The target was the Jg1653 protein from Nymphalidae.

Target sequence: MTDYHVLGVLSSAQLRQWVRGKAECKLERVILAGQGHRLLAKAEALPLSQYLTNLILKCDALHAAVEKGSLLELQELLDHDHNRQKYVACYDEAGVGLLHKAVFYNYTDIVVWLVNNYSQLVHQRDSVSIVLALSHSKS

Starting binder sequence: MPSPAELERKRALFIAGTVFALIAMLLPPRSPEDEEFKEELRRLAERIVRGEFSPEEIERLLREAERFVESGDARRKEELRRLVEEYLRQ

Predicted complex (target, then binder):
């Protein structure tokens, strides 16, 4: 299960406790699961760290690049980021990953690039079962 | 702000639609019939995401897609094609 299911059962009070306690690792996972804007809304008067605020913006930019079909923007966002292996796995608010989105919109150049450079994405829950079954049928 | 239930519904529709988009992307275009089937799969994916089918219809489509993906034989392919065309005529 992804971390966004954890957010779905947590109260606003628990999320505010995590923000007050500076539980950066837990908050990072919430943001990467696609719930960064919900986190901002529930945190209200409590400031998030600059790192976490920038992470929310990064996830938004990554999904926007894929939605518009821009491989160049996607590459620019990832190629020089020391955390690219972690960030490429981010979900949007609906729980959709970058590879899954690229497949749906038929952006073949993005799909090929993601598979070749971030092969861990092939093992995401939705993609793994489909790819394995179709690979089997081709052989 | 969308409710958790609305977000979960939108996610489920997008995931379901992407199954058919992926089949379309990976299916080799060996004939004009295959090109047509790939286009039908893409249209079906879009209509699923727009919410044009009931949960029961989507479940039926997903079961047939899984049978085709698991076996890959021509019989399962034809069964899936017929079901997709049936739903596109709605």
């Amino acid at each position: 299960m992804t971390d966004y299911h954890v957010l779905g059962v947590l109260s606003s009070a628990q999320l505010r406790q995590w923000v007050r306690g500076k539980a950066e690792c837990k908050l990072e996972r919430v943001i990467l699961a696609g719930q960064g804007h919900r986190l901002l809304a529930k945190a209200e008067a409590l400031p998030l760290s600059q790192y976490l605020t920038n992470l929310i913006l990064k996830c938004d930019a990554l999904h926007a690049a894929v939605e518009k079909g821009s491989l160049l923007e996607l590459q620019e966002l990832l190629d020089h980021d020391h955390n690219r292996q972690k960030y490429v796995a981010c979900y949007d608010e609906a729980g959709v990953g970058l590879l899954h989105k690229a497949v749906f919109y038929n952006y073949t150049d993005i799909v090929v690039w993601l598979v070749n450079n971030y092969s861990q994405l092939v093992h995401q829950r939705d993609s793994v079962s489909i790819v394995l079954a179709l690979s089997h049928s081709k052989s | 702000m969308p409710s958790p239930a609305e977000l979960e519904r939108k996610r489920a529709l997008f995931i379901a639609g992407t199954v058919f988009a992926l089949i379309a992307m990976l299916l080799p275009p060996r004939s004009p019939e295959d090109e047509e089937f790939k286009e039908e799969l893409r249209r079906l994916a879009e209509r699923i995401v727009r919410g044009e089918f009931s949960p029961e219809e989507i479940e039926r489509l997903l079961r047939e897609a899984e049978r085709f993906v698991e076996s890959g034989d021509a019989r399962r392919k034809e069964e899936l094609r017929r079901l997709v065309e049936e739903y596109l005529r709605q």

All structures and effects on binding were predicted by computer rather than measured.

The first variant carried Arg11Glu+Glu70Tyr. In the starting binder, Arg11 on helix 1 lay against target Tyr4, Ala94 and Gly95, while Glu70 on helix 3 had no stable contact. In the predictions, the variant looked like a far worse binder than the starting design, which remained the running best. It could not be placed reliably on the target. Reversing the charge at an interface position was a plausible cause, although the mutations were not separated.

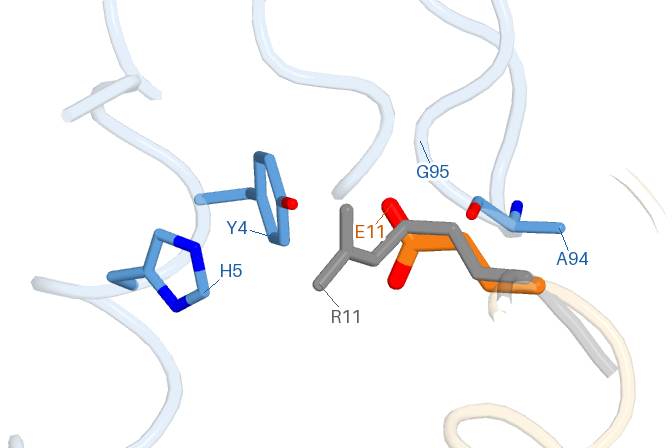
Arg11Glu overlaid on the earlier pose near target Tyr4, Ala94 and Gly95, with the old side chain gray, the new one orange and target residues blue. The close-ups each come from a single predicted structure, whose polar contacts are dashed; the description keeps to bonds found in a majority of the models.

Ile15Leu altered a helix 1 residue that touched target His100 and Asp126. With this mutation, binding was predicted to weaken, and no dependable pose emerged. Leucine matches isoleucine in size but branches farther from the backbone, so the site appeared sensitive to shape.

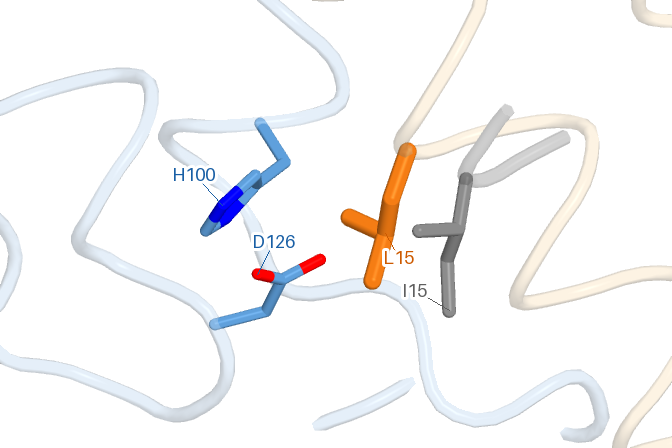
Ile15Leu beside target His100 and Asp126.

Leu26Phe enlarged a helix 1 residue with no consistent target contact. Judged against the running best, the variant's predicted hold on the target was much looser, and its position was uncertain. The contacts offered no explanation, though the ring may have been hard to accommodate in this particular binder.

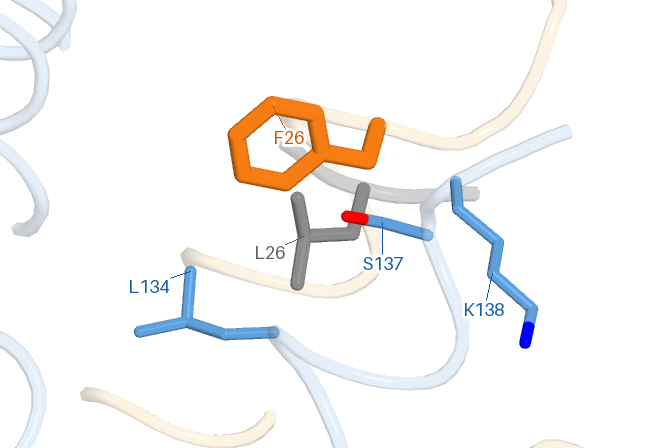
Leu26Phe with target Leu134, Ser137 and Lys138.

Leu22Ala shortened a helix 1 side chain that rested on target Val103. As a result, predicted affinity increased, and the variant became the running best. Ala22 contacted target Val131 instead. Removing bulk may have let the helix settle more comfortably against these hydrophobic residues.

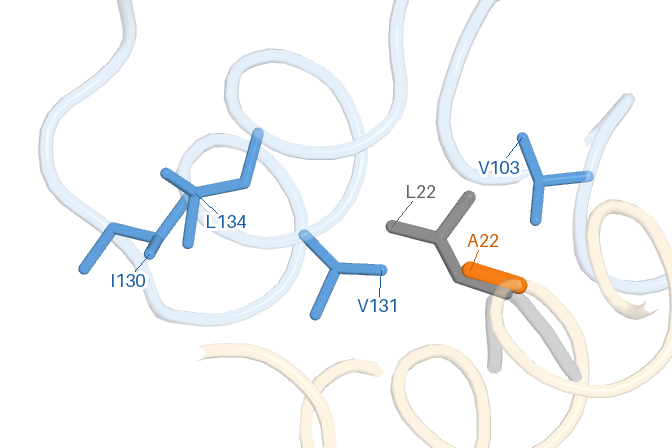
Leu22Ala among target Val103, Ile130, Val131 and Leu134.

Leu7Tyr+Ala21Arg changed two helix 1 residues: Leu7, which touched target Glu93, and Ala21, which sat against target Val103 and Phe104. The modelled complex was likely far looser than with the running best, and no reliable binding mode was found. A long, charged arginine would be expected to suit alanine's snug hydrophobic site poorly, but the tyrosine could also have been responsible.

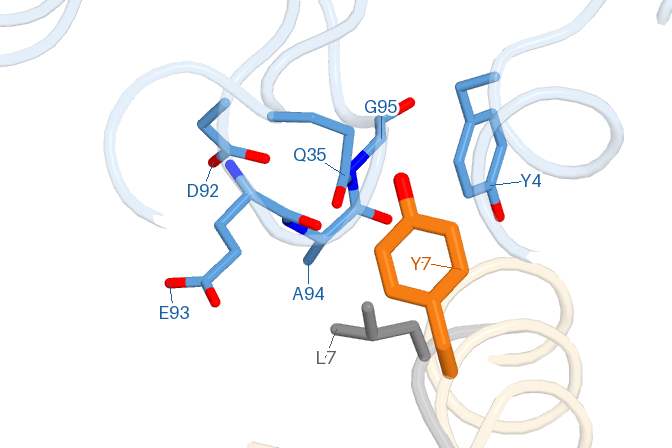
Leu7Tyr overlaid on the earlier pose near target Tyr4, Glu93 and Ala94.

Val19Phe replaced a helix 1 residue in contact with target Ser127 and Val128. When it was introduced into the running best, predicted binding declined sharply. Phe19 still touched Ser127 but exchanged Val128 for Val131, suggesting that the ring was too large to sit where valine had.

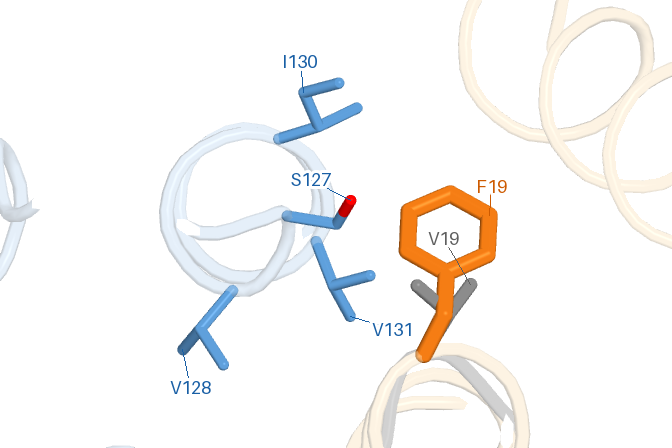
Val19Phe with target Ser127, Val128, Ile130 and Val131.

Arg42Tyr+Glu46Trp placed aromatic residues on helix 2, where Arg42 had only grazed target Asn106 and Glu46 had brushed target Phe104. The variant looked like a worse binder than the running best in the predictions. Yet Tyr42 hydrogen-bonded to the backbone of target Phe104 and Tyr105 and lay against Asn106, while Trp46 met Phe104 and Tyr105. These added contacts did not account for the decline.

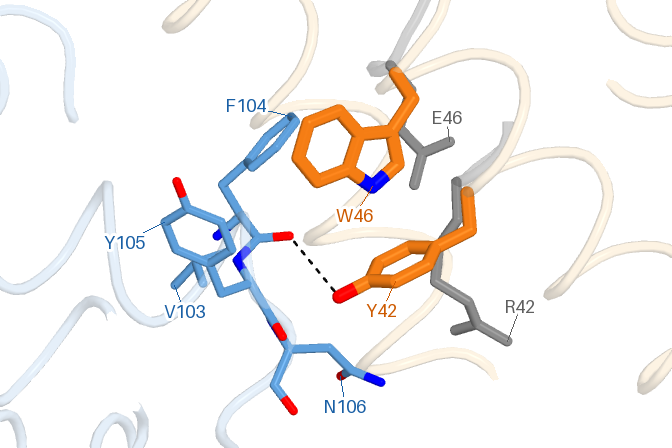
Arg42Tyr+Glu46Trp facing target Phe104, Tyr105 and Asn106.

Arg42Gln+Ala45Leu also modified helix 2, where Arg42 and Ala45 made slight contact with target Asn106 and Phe104, respectively. With both introduced, binding was expected to weaken greatly, and the binder's placement became unreliable. Leucine may have crowded Phe104, or the arginine may have mattered more than its light contact implied.

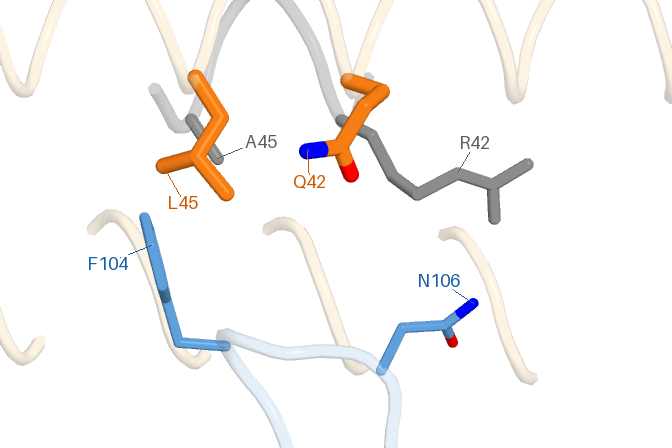
Arg42Gln+Ala45Leu overlaid on the earlier pose near target Phe104 and Asn106.

Ile23Leu changed a helix 1 residue that made no lasting contact with the target. Relative to the running best, its computed hold was looser. Leu23 did reach target Leu134, so the contacts left the loss unexplained, and the mutation was not kept.

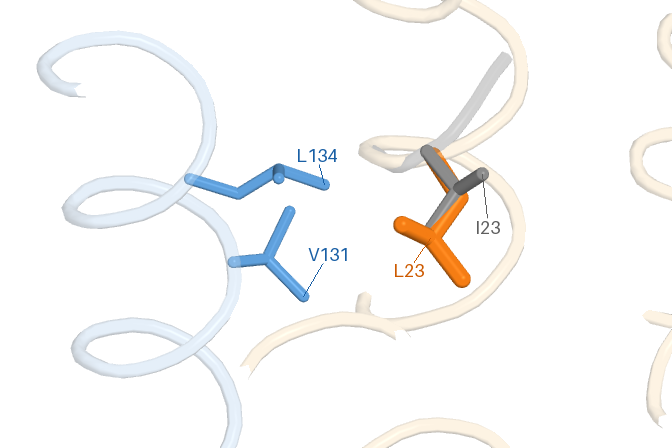
Ile23Leu near target Val131 and Leu134.

Met25Glu put a charge on helix 1 where methionine had nestled against target Val103, Asn106 and Val111. Predicted affinity fell steeply as a result, and no trustworthy pose was obtained. Burying a carboxylate between valines would cost it its surrounding water, which probably explained the preference for methionine.

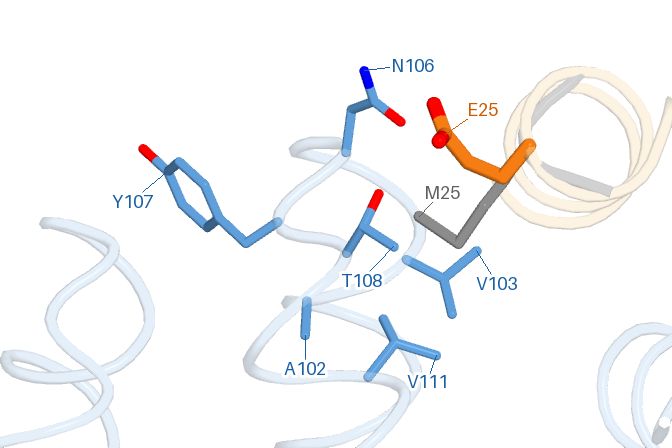
Met25Glu overlaid on the earlier pose near target Val103, Asn106 and Val111.

Arg11Met replaced the binder arginine that now touched target Tyr4 and Gly95 and hydrogen-bonded to the Gly95 backbone. The predicted complex was likely much looser than with the running best, and the variant lacked a well-defined pose. Methionine retains much of arginine's reach but neither its charge nor its hydrogen-bond donors, pointing to the guanidinium group as the important feature.

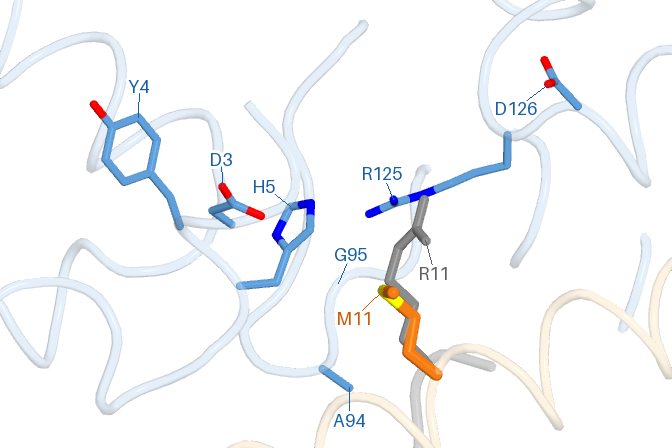
Arg11Met with target Tyr4, Gly95 and Asp126.

Leu26Ala trimmed a binder residue that, in the running best, had come to touch target Ser135. When it was introduced, predicted binding improved, and the variant was carried forward with both Ala22 and Ala26. Ala26 only skimmed target Ala133, so new packing was an unlikely explanation. Leucine may simply have fitted awkwardly beside the polar serine.

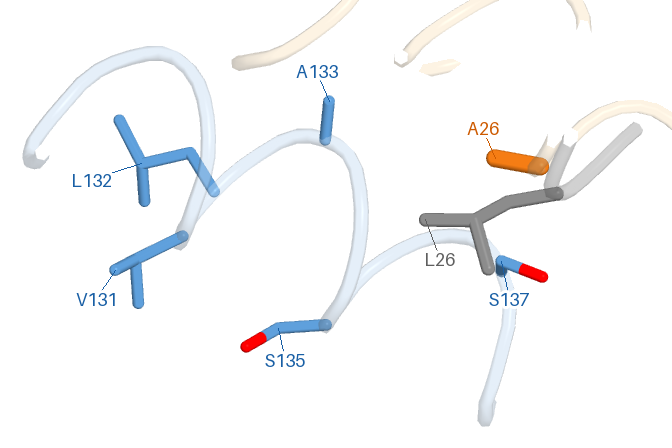
Leu26Ala near target Ala133 and Ser135.

Leu7Arg placed a positive charge at the binder position that lay against target Glu93. In the predictions, the variant looked like a far worse binder than the running best, with no credible pose. Although a salt bridge to Glu93 was conceivable, leucine's compact nonpolar shape was apparently more useful, and nearby target Arg38 may have repelled the new charge.

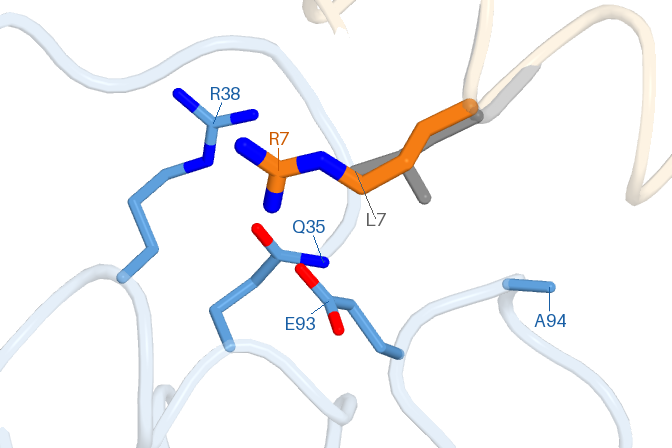
Leu7Arg overlaid on the earlier pose near target Arg38, Glu93 and Ala94.

Ile15Met+Ala26Phe combined mutations at binder Ile15, which touched target His100 and Asp126, and Ala26, which grazed target Ala133. With this pair, binding was predicted to improve, and the variant became the running best. Met15 kept isoleucine's contacts and added target Val96, Phe26 lay against target Leu134, and binder Lys10 gained contact with target Ala94. Flexible, unbranched methionine may have followed the surface better, but neither mutation could be credited alone. Phe26 had been strongly unfavorable in the starting binder, so its effect appeared to depend on context, perhaps on Met15 or on room freed by Ala22 one helical turn away.

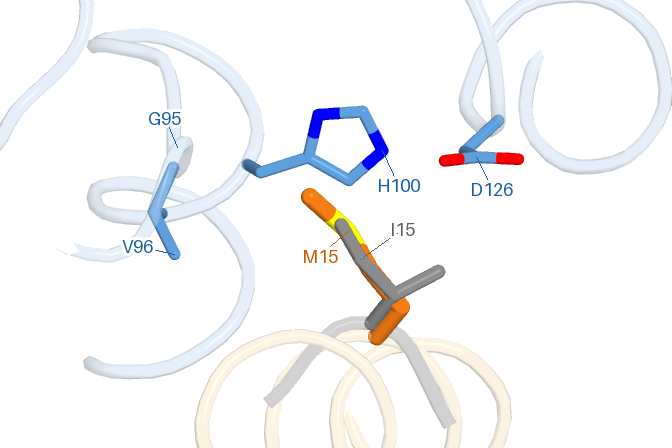
Ile15Met with target Val96, His100 and Asp126.

Thr18Asp changed a helix 1 residue that rested on target Val103. Against the running best, the variant's predicted hold was far looser, and it could not be positioned with confidence. Aspartate lacks threonine's methyl group and is a poor helix former, and it probably brought an unpaired charge to a hydrophobic surface.

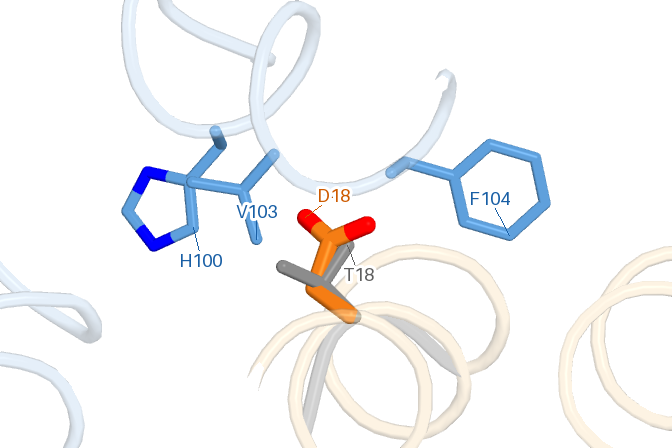
Thr18Asp overlaid on the earlier pose near target His100, Val103 and Phe104.

Leu7Phe+Arg11Thr replaced binder Leu7, against target Glu93, and Arg11, which by now touched target Ala94 and Gly95 and formed a salt bridge with Asp126. Computed affinity decreased greatly as a result. Phe7 moved to Ala94, and Thr11 hydrogen-bonded to that residue's backbone. Binder Met15 and Phe26 gained contacts with target Arg125 and Val111, respectively, but binder Pro2 lost its backbone hydrogen bond to target Arg38, and binder Arg42 left target Asn106. Losing the salt bridge was a likely contributor, consistent with Arg11Met, although Phe7 may have shared the cost.

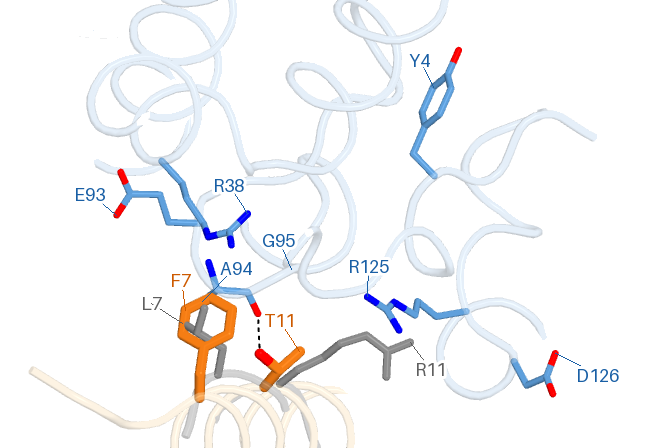
Leu7Phe+Arg11Thr with target Arg38, Glu93, Ala94, Gly95 and Asp126.

Leu7Ile changed only the branching of the binder residue touching target Glu93. The modelled complex was likely looser than with the running best. Ile7 contacted target Ala94 instead, and binder Lys10 lost its own contact there. Leucine's particular shape thus seemed to matter, beyond its hydrophobicity.

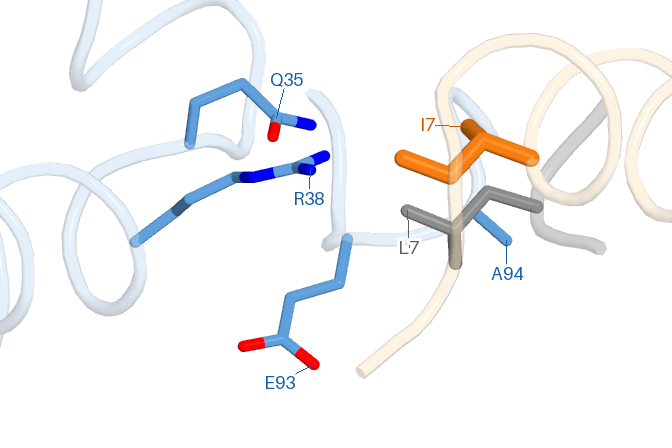
Leu7Ile near target Glu93 and Ala94.

Met15Ile+Ile23Tyr restored isoleucine where binder Met15 touched target Val96, His100 and Asp126, and enlarged binder Ile23, which had no stable contact. When the pair was introduced, predicted binding declined markedly. Ile15 kept His100 and Asp126 but lost Val96, and Tyr23 found no steady partner. The pose also shifted, and binder Met1 lost contact with target Arg38. This was compatible with a benefit from Met15, but the tyrosine prevented a firm attribution.

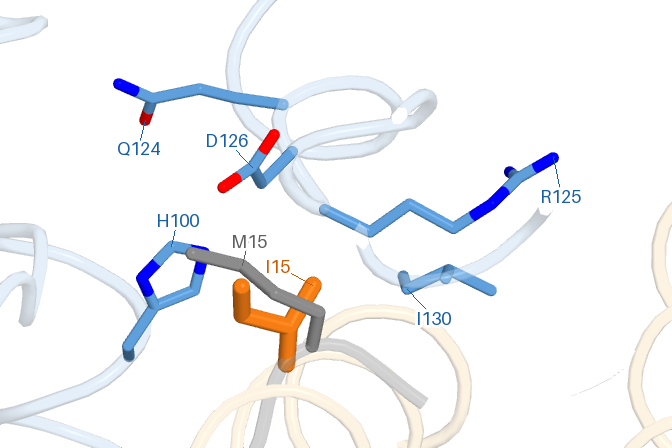
Met15Ile with target His100, Arg125 and Asp126, the old binder overlaid on the new pose.

The best design overall was the Ile15Met+Ala26Phe variant, which differed from the start by Ile15Met+Leu22Ala+Leu26Phe. It was predicted to bind far better than the starting design, with a confidently modelled interface.

Final binder sequence: MPSPAELERKRALFMAGTVFAAIAMFLPPRSPEDEEFKEELRRLAERIVRGEFSPEEIERLLREAERFVESGDARRKEELRRLVEEYLRQ

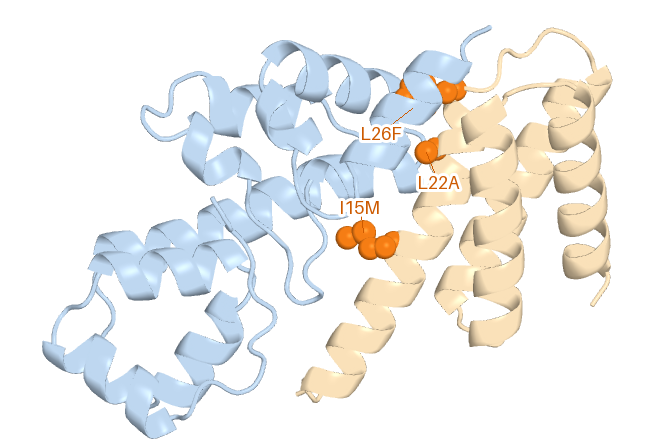
The final complex, with the target pale blue, the binder pale orange and side chains that differ from the start shown as orange spheres.

The predictions favored a binder whose first helix carried most of the interface, with closely fitting, largely nonpolar side chains. Binder Phe14, which was never mutated, lay against target Val96, His100, Lys101 and Phe104, with flexible Met15 beside it on Val96, His100 and Asp126. Uncharged Thr18 and Met25 covered target Val103, and Met25 extended to Asn106, Thr108 and Val111. Binder Ala21, Ala45 and Val49 surrounded target Phe104, and binder Arg42 touched target Asn106. Small side chains were preferred at binder positions 19 and 22, while Phe26 on target Leu134 was favorable only in the design that also held Ala22 and Met15.

Toward the binder's N-terminus, the predictions favored leucine at position 7 against target Glu93 and arginine at position 11, where it could reach the target's Gly95 loop and pair with Asp126. They disfavored every tested replacement of Leu7, Arg11 or Ile23, leucine at position 15, acidic residues facing target Val103, and the paired mutations that added bulk around target Phe104, even when these created new contacts.